# Reshaping a nanobody against a Penicillium Copia-like protein

An isoleucine set among prolines offers a hydrophobic handhold on a loop of the target, a retrotransposon Copia-like N-terminal domain-containing protein from Penicillium. Beside it runs a helix bearing tyrosines and arginines.

Target sequence: MDSESGHPKLIRTNYHSWRLDAEVQLIGIGALGIVEGTEPVPEIPITTRAAEITTYTQSVKDYRQAREKAIQWIWNHIHSDFHSIVAAVRRDPRDMWLELERRLDAVCPFHYDYNWINDELPEG

Starting nanobody: EVKLVESGGGLVQPGGSLRLSCAASGSTVSINDMGWYRQTPGKQRDLVADILIFGVINYGDSVKGRFTISRDNTKNTVYLQMNSLKPEDTAVYYCYGMDVRLYDYWGQGTQVTVSS

Predicted structure:
């Protein structure tokens, strides 16, 4: 069943098309950089002039708002069968995004690395 | 992991005062902002007061002039002095902290009850 926004929810068989749709929607709410890990955390200014403090305070508010929007969007656009997957990681949209990718994208670059890590231990 | 521990809650008569404190303990995480939120049953948590990394202080409209927030950075501890308490201040008060990477931390909450 589609979400209330009309976009299909993530299910086991639609990860690639779901991801493309999700990227478009996350751009539209200003959150894709948060999800992909490309949006830098606002830097604390070296000087404490009032204008710099005001700019920083607004940047923190905007960053946190985008992060919360991303979390809510992901939660509402995955099938309930996957809620346990995202709940098992830190409540952070980057972590949620990567965990969904790891579980559902067979061609994920980290997929090969996980297999080697799981199958081999350091010998010395 | 950072742990926030509240103390100072309790029962007080209208017009009375309470002082809440909250200490951040655990790993050596730098905490940018600290503050207090409160929640009554069935409602969202509302900002009571916070003190930001630069010393900027914000108060909720309903507590301005009655509550005072302060912070001891050497102890990673925040205090809330609550004066002229009213029955509508009755709530669970939660300590709040935000670290340098903007992750939130919440305490377990302390009950404040203002009643005759």
């Amino acid at each position: 069943m589609d979400s209330e926004s009309g976009h299909p929810k993530l299910i086991r068989t639609n990860y690639h098309s779901w991801r493309l749709d999700a990227e478009v929607q996350l751009i539209g709410i200003g959150a894709l950089g948060i999800v992909e890990g490309t949006e830098p955390v606002p830097e604390i200014p070296i000087t404490t002039r009032a204008a710099e403090i005001t700019t920083y305070t607004q940047s923190v508010k905007d960053y946190r708002q985008a992060r919360e929007k991303a979390i809510q969007w992901i939660w509402n656009h995955i099938h309930s069968d996957f809620h346990s997957i995202v709940a098992a990681v830190r409540r952070d949209p980057r972590d949620m995004w990567l965990e969904l990718e790891r579980r559902l994208d067979a061609v994920c670059p980290f997929h090969y690395d996980y297999n080697w890590i799981n199958d081999e231990l350091p010998e010395g | 992991e950072v742990k926030l521990v509240e103390s100072g809650g309790g029962l007080v008569q209208p017009g009375g005062s309470l002082r809440l404190s909250c200490a951040a303990s655990g790993s050596t995480v730098s905490i940018n902002d600290m503050g207090w939120y409160r929640q009554t049953p069935g409602k969202q948590r509302d900002l009571v007061a916070d003190i930001l990394i630069f010393g900027v202080i914000n108060y909720g409209d309903s507590v301005k002039g009655r509550f005072t927030i302060s912070r001891d950075n050497t102890k990673n501890t925040v205090y809330l002095q609550m004066n002229s308490l009213k029955p509508e201040d009755t709530a669970v008060y939660y300590c709040y902290g935000m670290d340098v990477r903007l992750y939130d931390y919440w305490g377990q909450g302390t009950q404040v009850t203002v009643s005759s």

All structures and binding effects here are a prediction model's presumably reasonable guesses, not measurements. Numbering is sequential along each chain and follows no antibody scheme.

Initially, the binder's CDR2 rests F54 against target I44, P45, I53 and Y56, while CDR3 reaches target R64, R67 and D92, among others. Each variant is compared with its parent, the best design so far.

## N32Y/N58T

Binder N32, in CDR1, grazes target I44 and Y56, while N58, in CDR2, has no stable contact. Computed binding goes down. The variant cannot be placed reliably, so contacts offer no explanation.

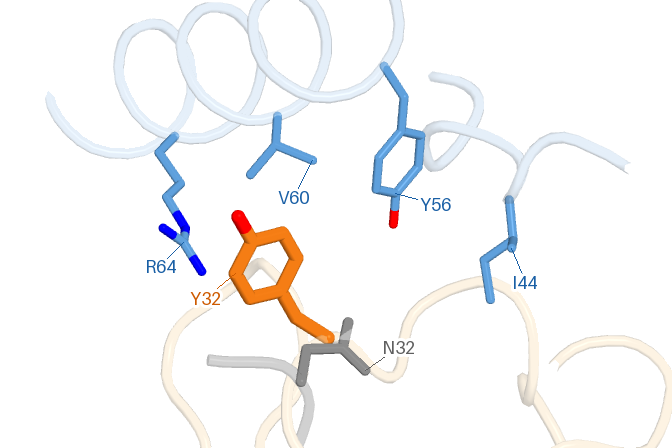
N32Y near target I44, Y56, V60 and R64, with the old side chain gray, the new one orange and target residues blue. Dashes in these pictures mark polar contacts in a single prediction; the discussion ignores those that don't recur across predictions.

## D33S/V100T

Binder D33, in CDR1, makes no lasting contact, and V100, in CDR3, only brushes target V41. The variant ranks far higher and becomes the parent.

Neither new residue adds contacts, but the interface shifts. Binder N32 and L52 settle against target I44, and N32 hydrogen-bonds to target Y56. Binder F54 leaves target I53 and Y56, and Y103 loses its hydrogen bond to target D92. The benefit may be indirect, through loop positioning.

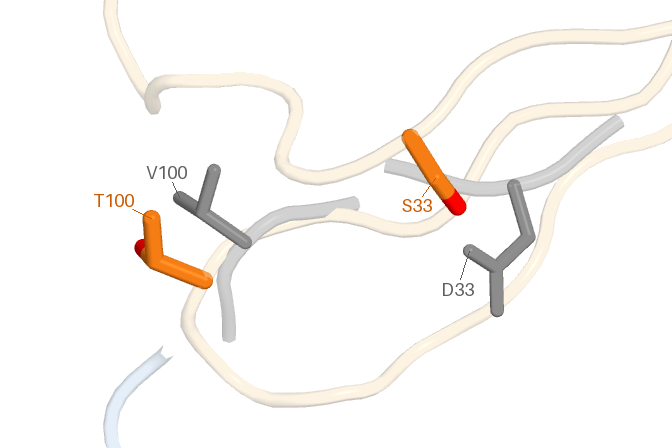
V100T and D33S, with no target residue close enough to draw.

## L102I/D104L

In CDR3, L102 lies against target V41, P42, V60, Y63 and R64, its backbone hydrogen-bonded to R67. Binder D104 forms a salt bridge with target R64. Computed binding falls sharply, and no dependable pose emerges. Leucine cannot pair with arginine's charge, a plausible cause, though L102I may contribute.

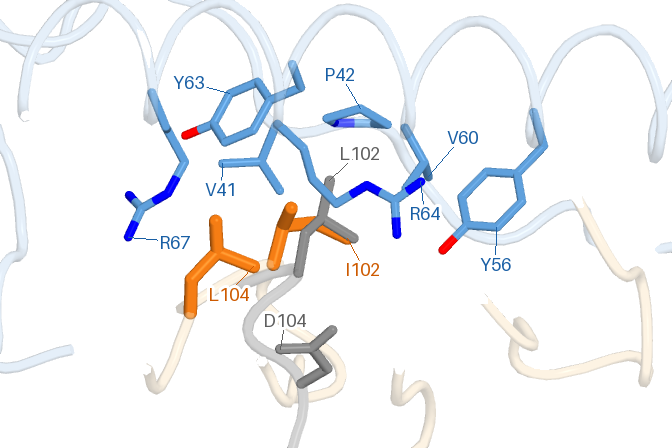
L102I and D104L with target V41, P42, Y56, V60, Y63, R64 and R67.

## F54Y/L102V

Binder F54 now touches target I44, P45 and I46, while L102 spans the patch around target Y63. This pair is computed to be favorable and is carried forward.

Y54 keeps the same loop contacts, while V102 retains only target Y63 and the backbone bond to R67. Binder L52 gains target I53, and Y103 regains its bond to target D92. These gains elsewhere may outweigh the lost packing.

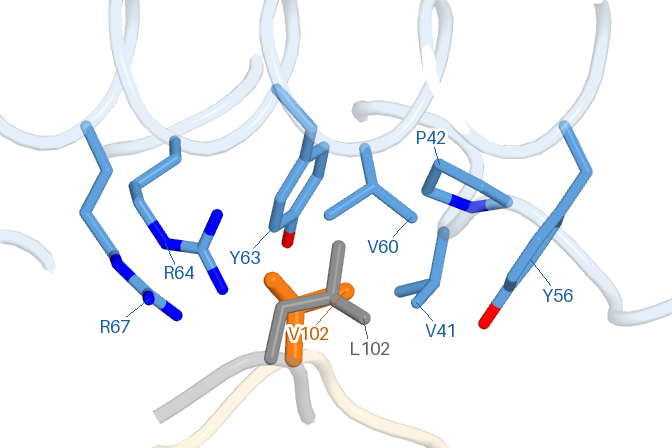
L102V with target V41, P42, Y56, V60, Y63, R64 and R67.

## I53F/Y54F

In CDR2, the binder's own I53 leans on target I44, and Y54 on I44, P45 and I46. The variant ranks far lower. F53 has no stable contact, F54 trades target I46 for T48, and binder L52 and V56 lose packing too. A ring at position 53 may unseat CDR2.

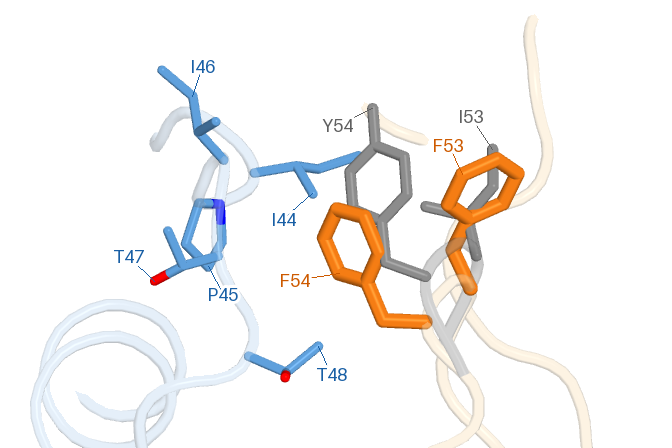
Y54F and I53F beside target I44, P45, I46, T47 and T48.

## L52F/Y54V

Binder L52 touches target I44 and I53, and Y54 lines the loop from I44 to I46. Computed binding is essentially unchanged, so the parent stays.

F52 adds target Y56, V54 meets target I44 and I53, and binder V56 and M98 gain packing. However, binder I53 leaves target I44, and Y103 leaves target D92. Gains and losses seem to cancel.

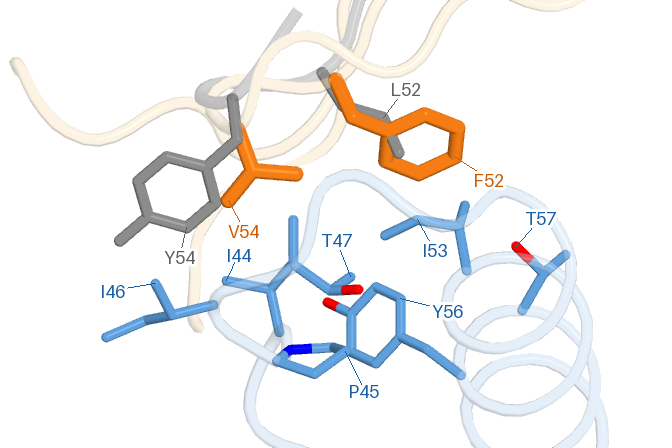
Y54V and L52F with target I44 through T47, I53, Y56 and T57.

## N32R/R101S

Binder N32 rests on target I44 and hydrogen-bonds to Y56, while R101, in CDR3, skims target V41, Y63 and R67. The mutations are computed to be strongly unfavorable. The pose is uncertain, but a long, charged arginine may fit poorly in asparagine's place.

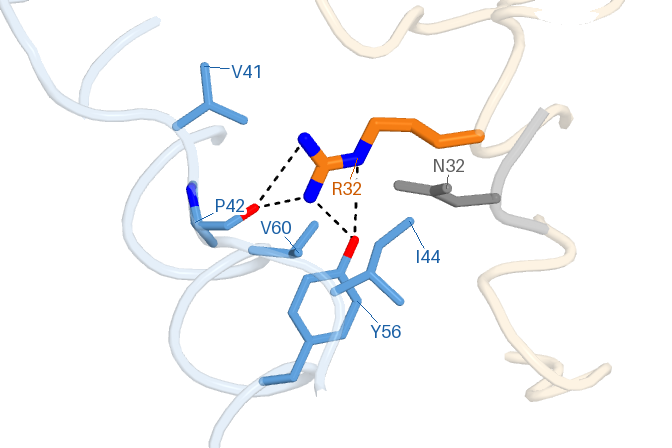
N32R with target V41, P42, I44, Y56 and V60.

## S30R/Y54Q

Binder S30, in CDR1, has no consistent partner, and Y54 lies along target I44, P45 and I46. Computed binding goes up, making this the new parent.

Q54 still touches target I44 and now hydrogen-bonds to the backbone of P45 and T47. Loops often leave backbone groups available to an amide, which could explain the gain. R30 finds no steady partner, though its contribution cannot be excluded.

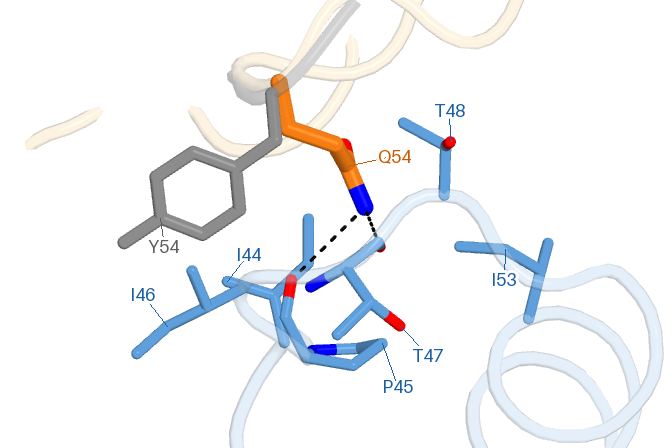
Y54Q with target I44 through T48 and I53.

## R101S/D104T

In this parent, the backbone of R101 hydrogen-bonds to target R67, and D104 pairs with target R64. The variant ranks far lower. S101 preserves the backbone bond, but T104 scarcely reaches R64, pointing to the lost salt bridge as the likely cost.

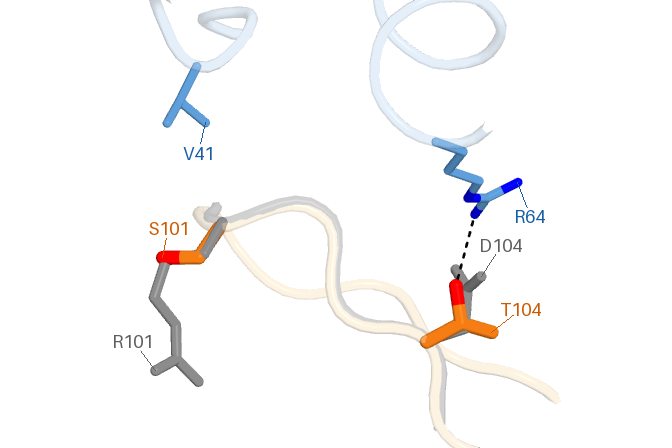
R101S and D104T with target V41 and R64.

## N32Y/Q54F

Binder N32 and Q54 both touch target I44, bonding respectively to Y56 and the loop backbone. Computed binding drops steeply.

Y32 contacts target I44 and Y56, and F54 contacts I46, all without hydrogen bonds. Binder L52 leaves target I44 and R101 loses its bond to target R67, although Y103 gains target R90. Aromatic packing appears a poor substitute for the amides' bonds.

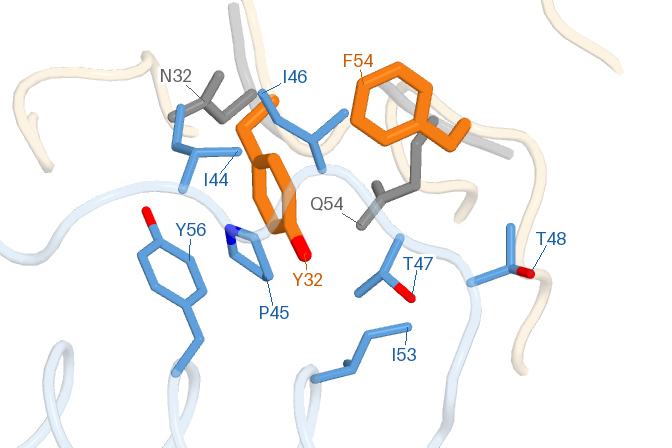
Q54F and N32Y with target I44 through T48, I53 and Y56.

## S33E/V102F

Binder S33 has no stable contact, while V102 now touches target V60, Y63 and R64 and bonds through its backbone to R67. The pair is computed to be highly unfavorable.

F102 additionally reaches target V41, P42 and Y56, and E33 remains unengaged. Meanwhile, binder L52 loses target I44, and Q54 its bond to target T47. The ring's bulk, or the restored negative charge at 33, may displace CDR2.

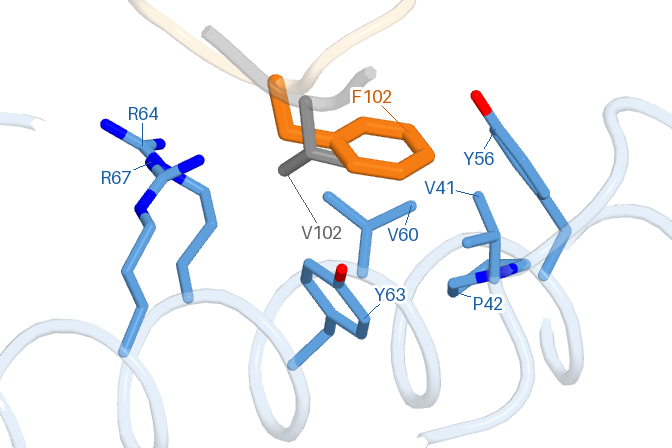
V102F with target V41, P42, Y56, V60, Y63, R64 and R67.

## V56F/V102R

Binder V56, in CDR2, sits against target T48 and I53, and V102 against target V60, Y63 and R64. The variant ranks far below the parent and has no trustworthy pose. Crowding is possible at either position, as is repulsion between R102 and the target's arginines.

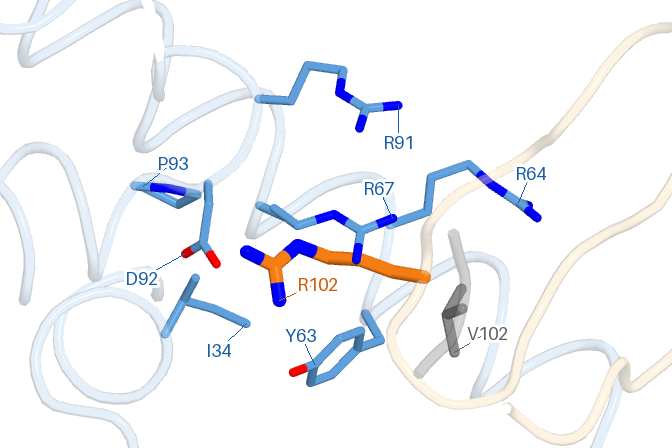
V102R, laid onto the parent's pose, with target I34, Y63, R64, R67 and R91 through P93.

## I53S/D104S

Binder I53 covers target I44, and D104 holds the salt bridge to target R64. Computed binding goes down markedly. No reliable complex is predicted, but serine would be expected to replace neither the hydrophobic contact nor the charge.

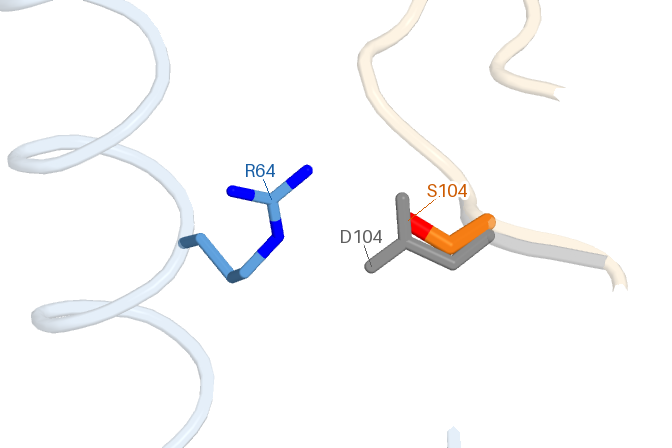
D104S, laid onto the parent's pose, beside target R64.

## N32L/V56L

Binder N32 engages target I44 and Y56, while V56 meets target T48 and I53. This variant ranks much lower. L32 keeps I44 but cannot hydrogen-bond to Y56, and L56 keeps only target I53. Binder Q54 also loses both bonds to the loop, suggesting a disturbance that Y103's new bond to the target R91 backbone cannot offset.

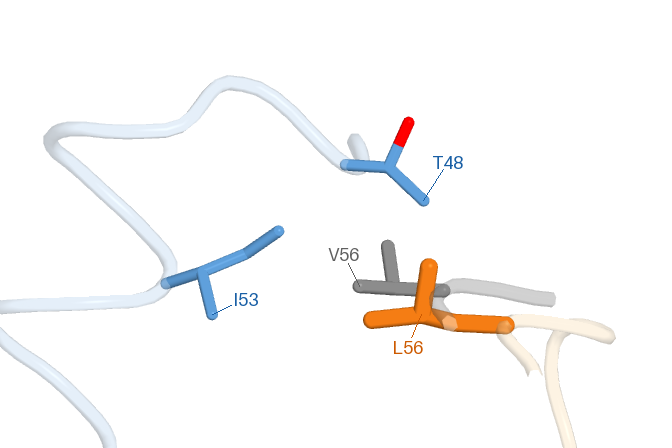
V56L with target T48 and I53.

## N32M/V102M

Binder N32 bonds to target Y56 beside I44, and V102 rests on target V60, Y63 and R64. Computed binding falls a long way. M102 adds target V41, but M32 retains only I44, and binder Q54 again loses its loop bonds. The missing hydrogen bonds probably outweigh the added packing.

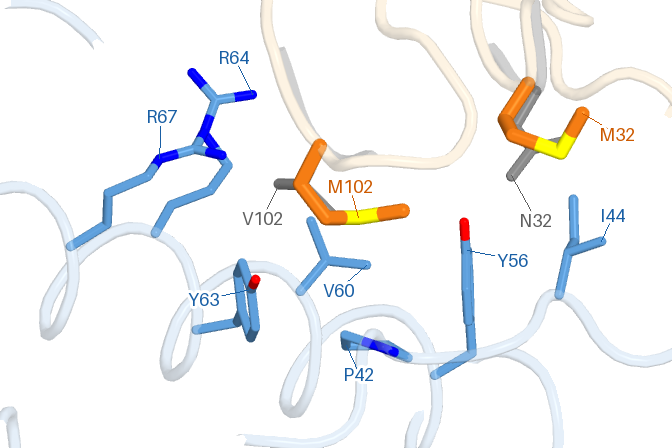
V102M and N32M with target P42, I44, Y56, V60, Y63, R64 and R67.

## I53R/M98Q

Binder I53 contacts target I44, and M98, in CDR3, contacts target V60. The change is computed to be unfavorable. R53 still reaches I44, but Q98 merely brushes V60 and R64. Binder L52 loses target I44 and V102 loses target R64, so the polar replacements may loosen nearby packing.

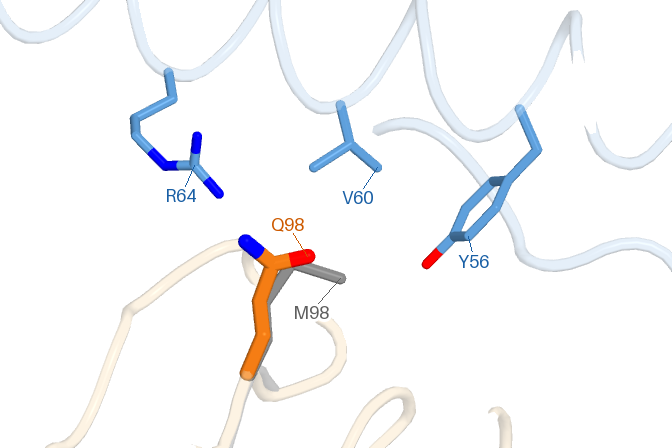
M98Q with target Y56, V60 and R64.

## N32R/R101S with Q54 present

This pair recurs on a parent where N32 engages target I44 and Y56, and the R101 backbone bonds to target R67. It again ranks far lower, without a credible pose. Since S101 kept its backbone bond in R101S/D104T, suspicion leans toward N32R, though neither mutation is tested alone.

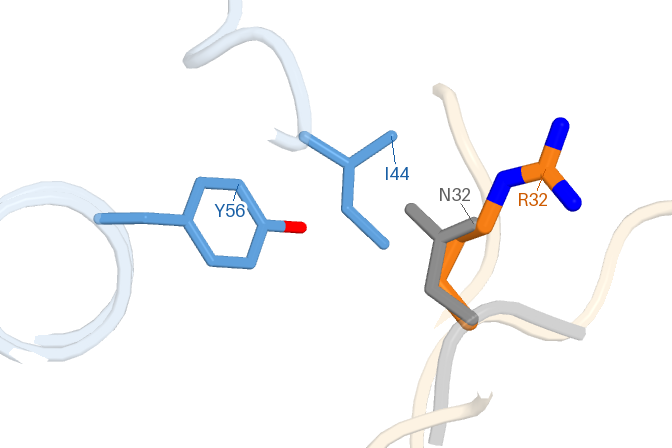
N32R with target I44 and Y56.

## The resulting design

The best design comes from the S30R/Y54Q variant and carries S30R/D33S/F54Q/V100T/L102V relative to the start. It ranks far higher than the starting nanobody, and its interface is confidently predicted.

Final sequence: EVKLVESGGGLVQPGGSLRLSCAASGSTVRINSMGWYRQTPGKQRDLVADILIQGVINYGDSVKGRFTISRDNTKNTVYLQMNSLKPEDTAVYYCYGMDTRVYDYWGQGTQVTVSS

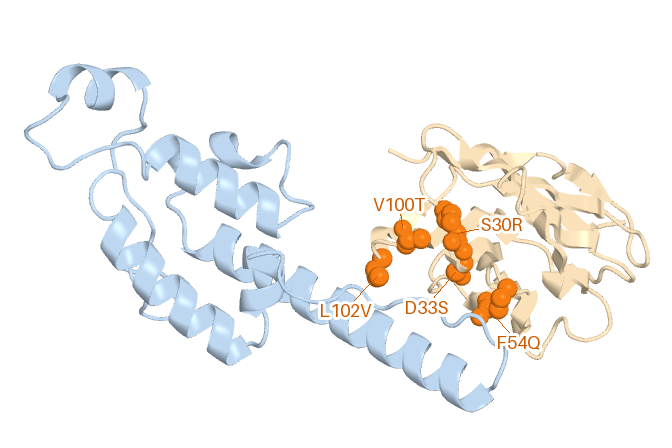
The final complex, with the target pale blue, the binder pale orange and side chains that differ from the start as orange spheres.

## What this target wants

Because the mutations come in pairs, preferences at single positions are inferences. Around target I44, the predictions favor two binder amides: N32, bonding to target Y56, and Q54, bonding to the backbone of target P45 and T47. Aliphatic binder residues L52, I53 and V56 complete the packing on target I44, T48 and I53.

Along the helix, they favor hydrophobic M98 against target V60, compact V102 against target Y63, and acidic D104 opposite target R64. The binder backbone at 101 and 102 bonds to target R67, and Y103 bonds to target D92.

They disfavor variants that replace N32, remove the charge at 104, return an acid to 33, or put large side chains at 102. Extra contact is not enough: variants that gain it while losing the amides' hydrogen bonds are predicted to bind much more weakly.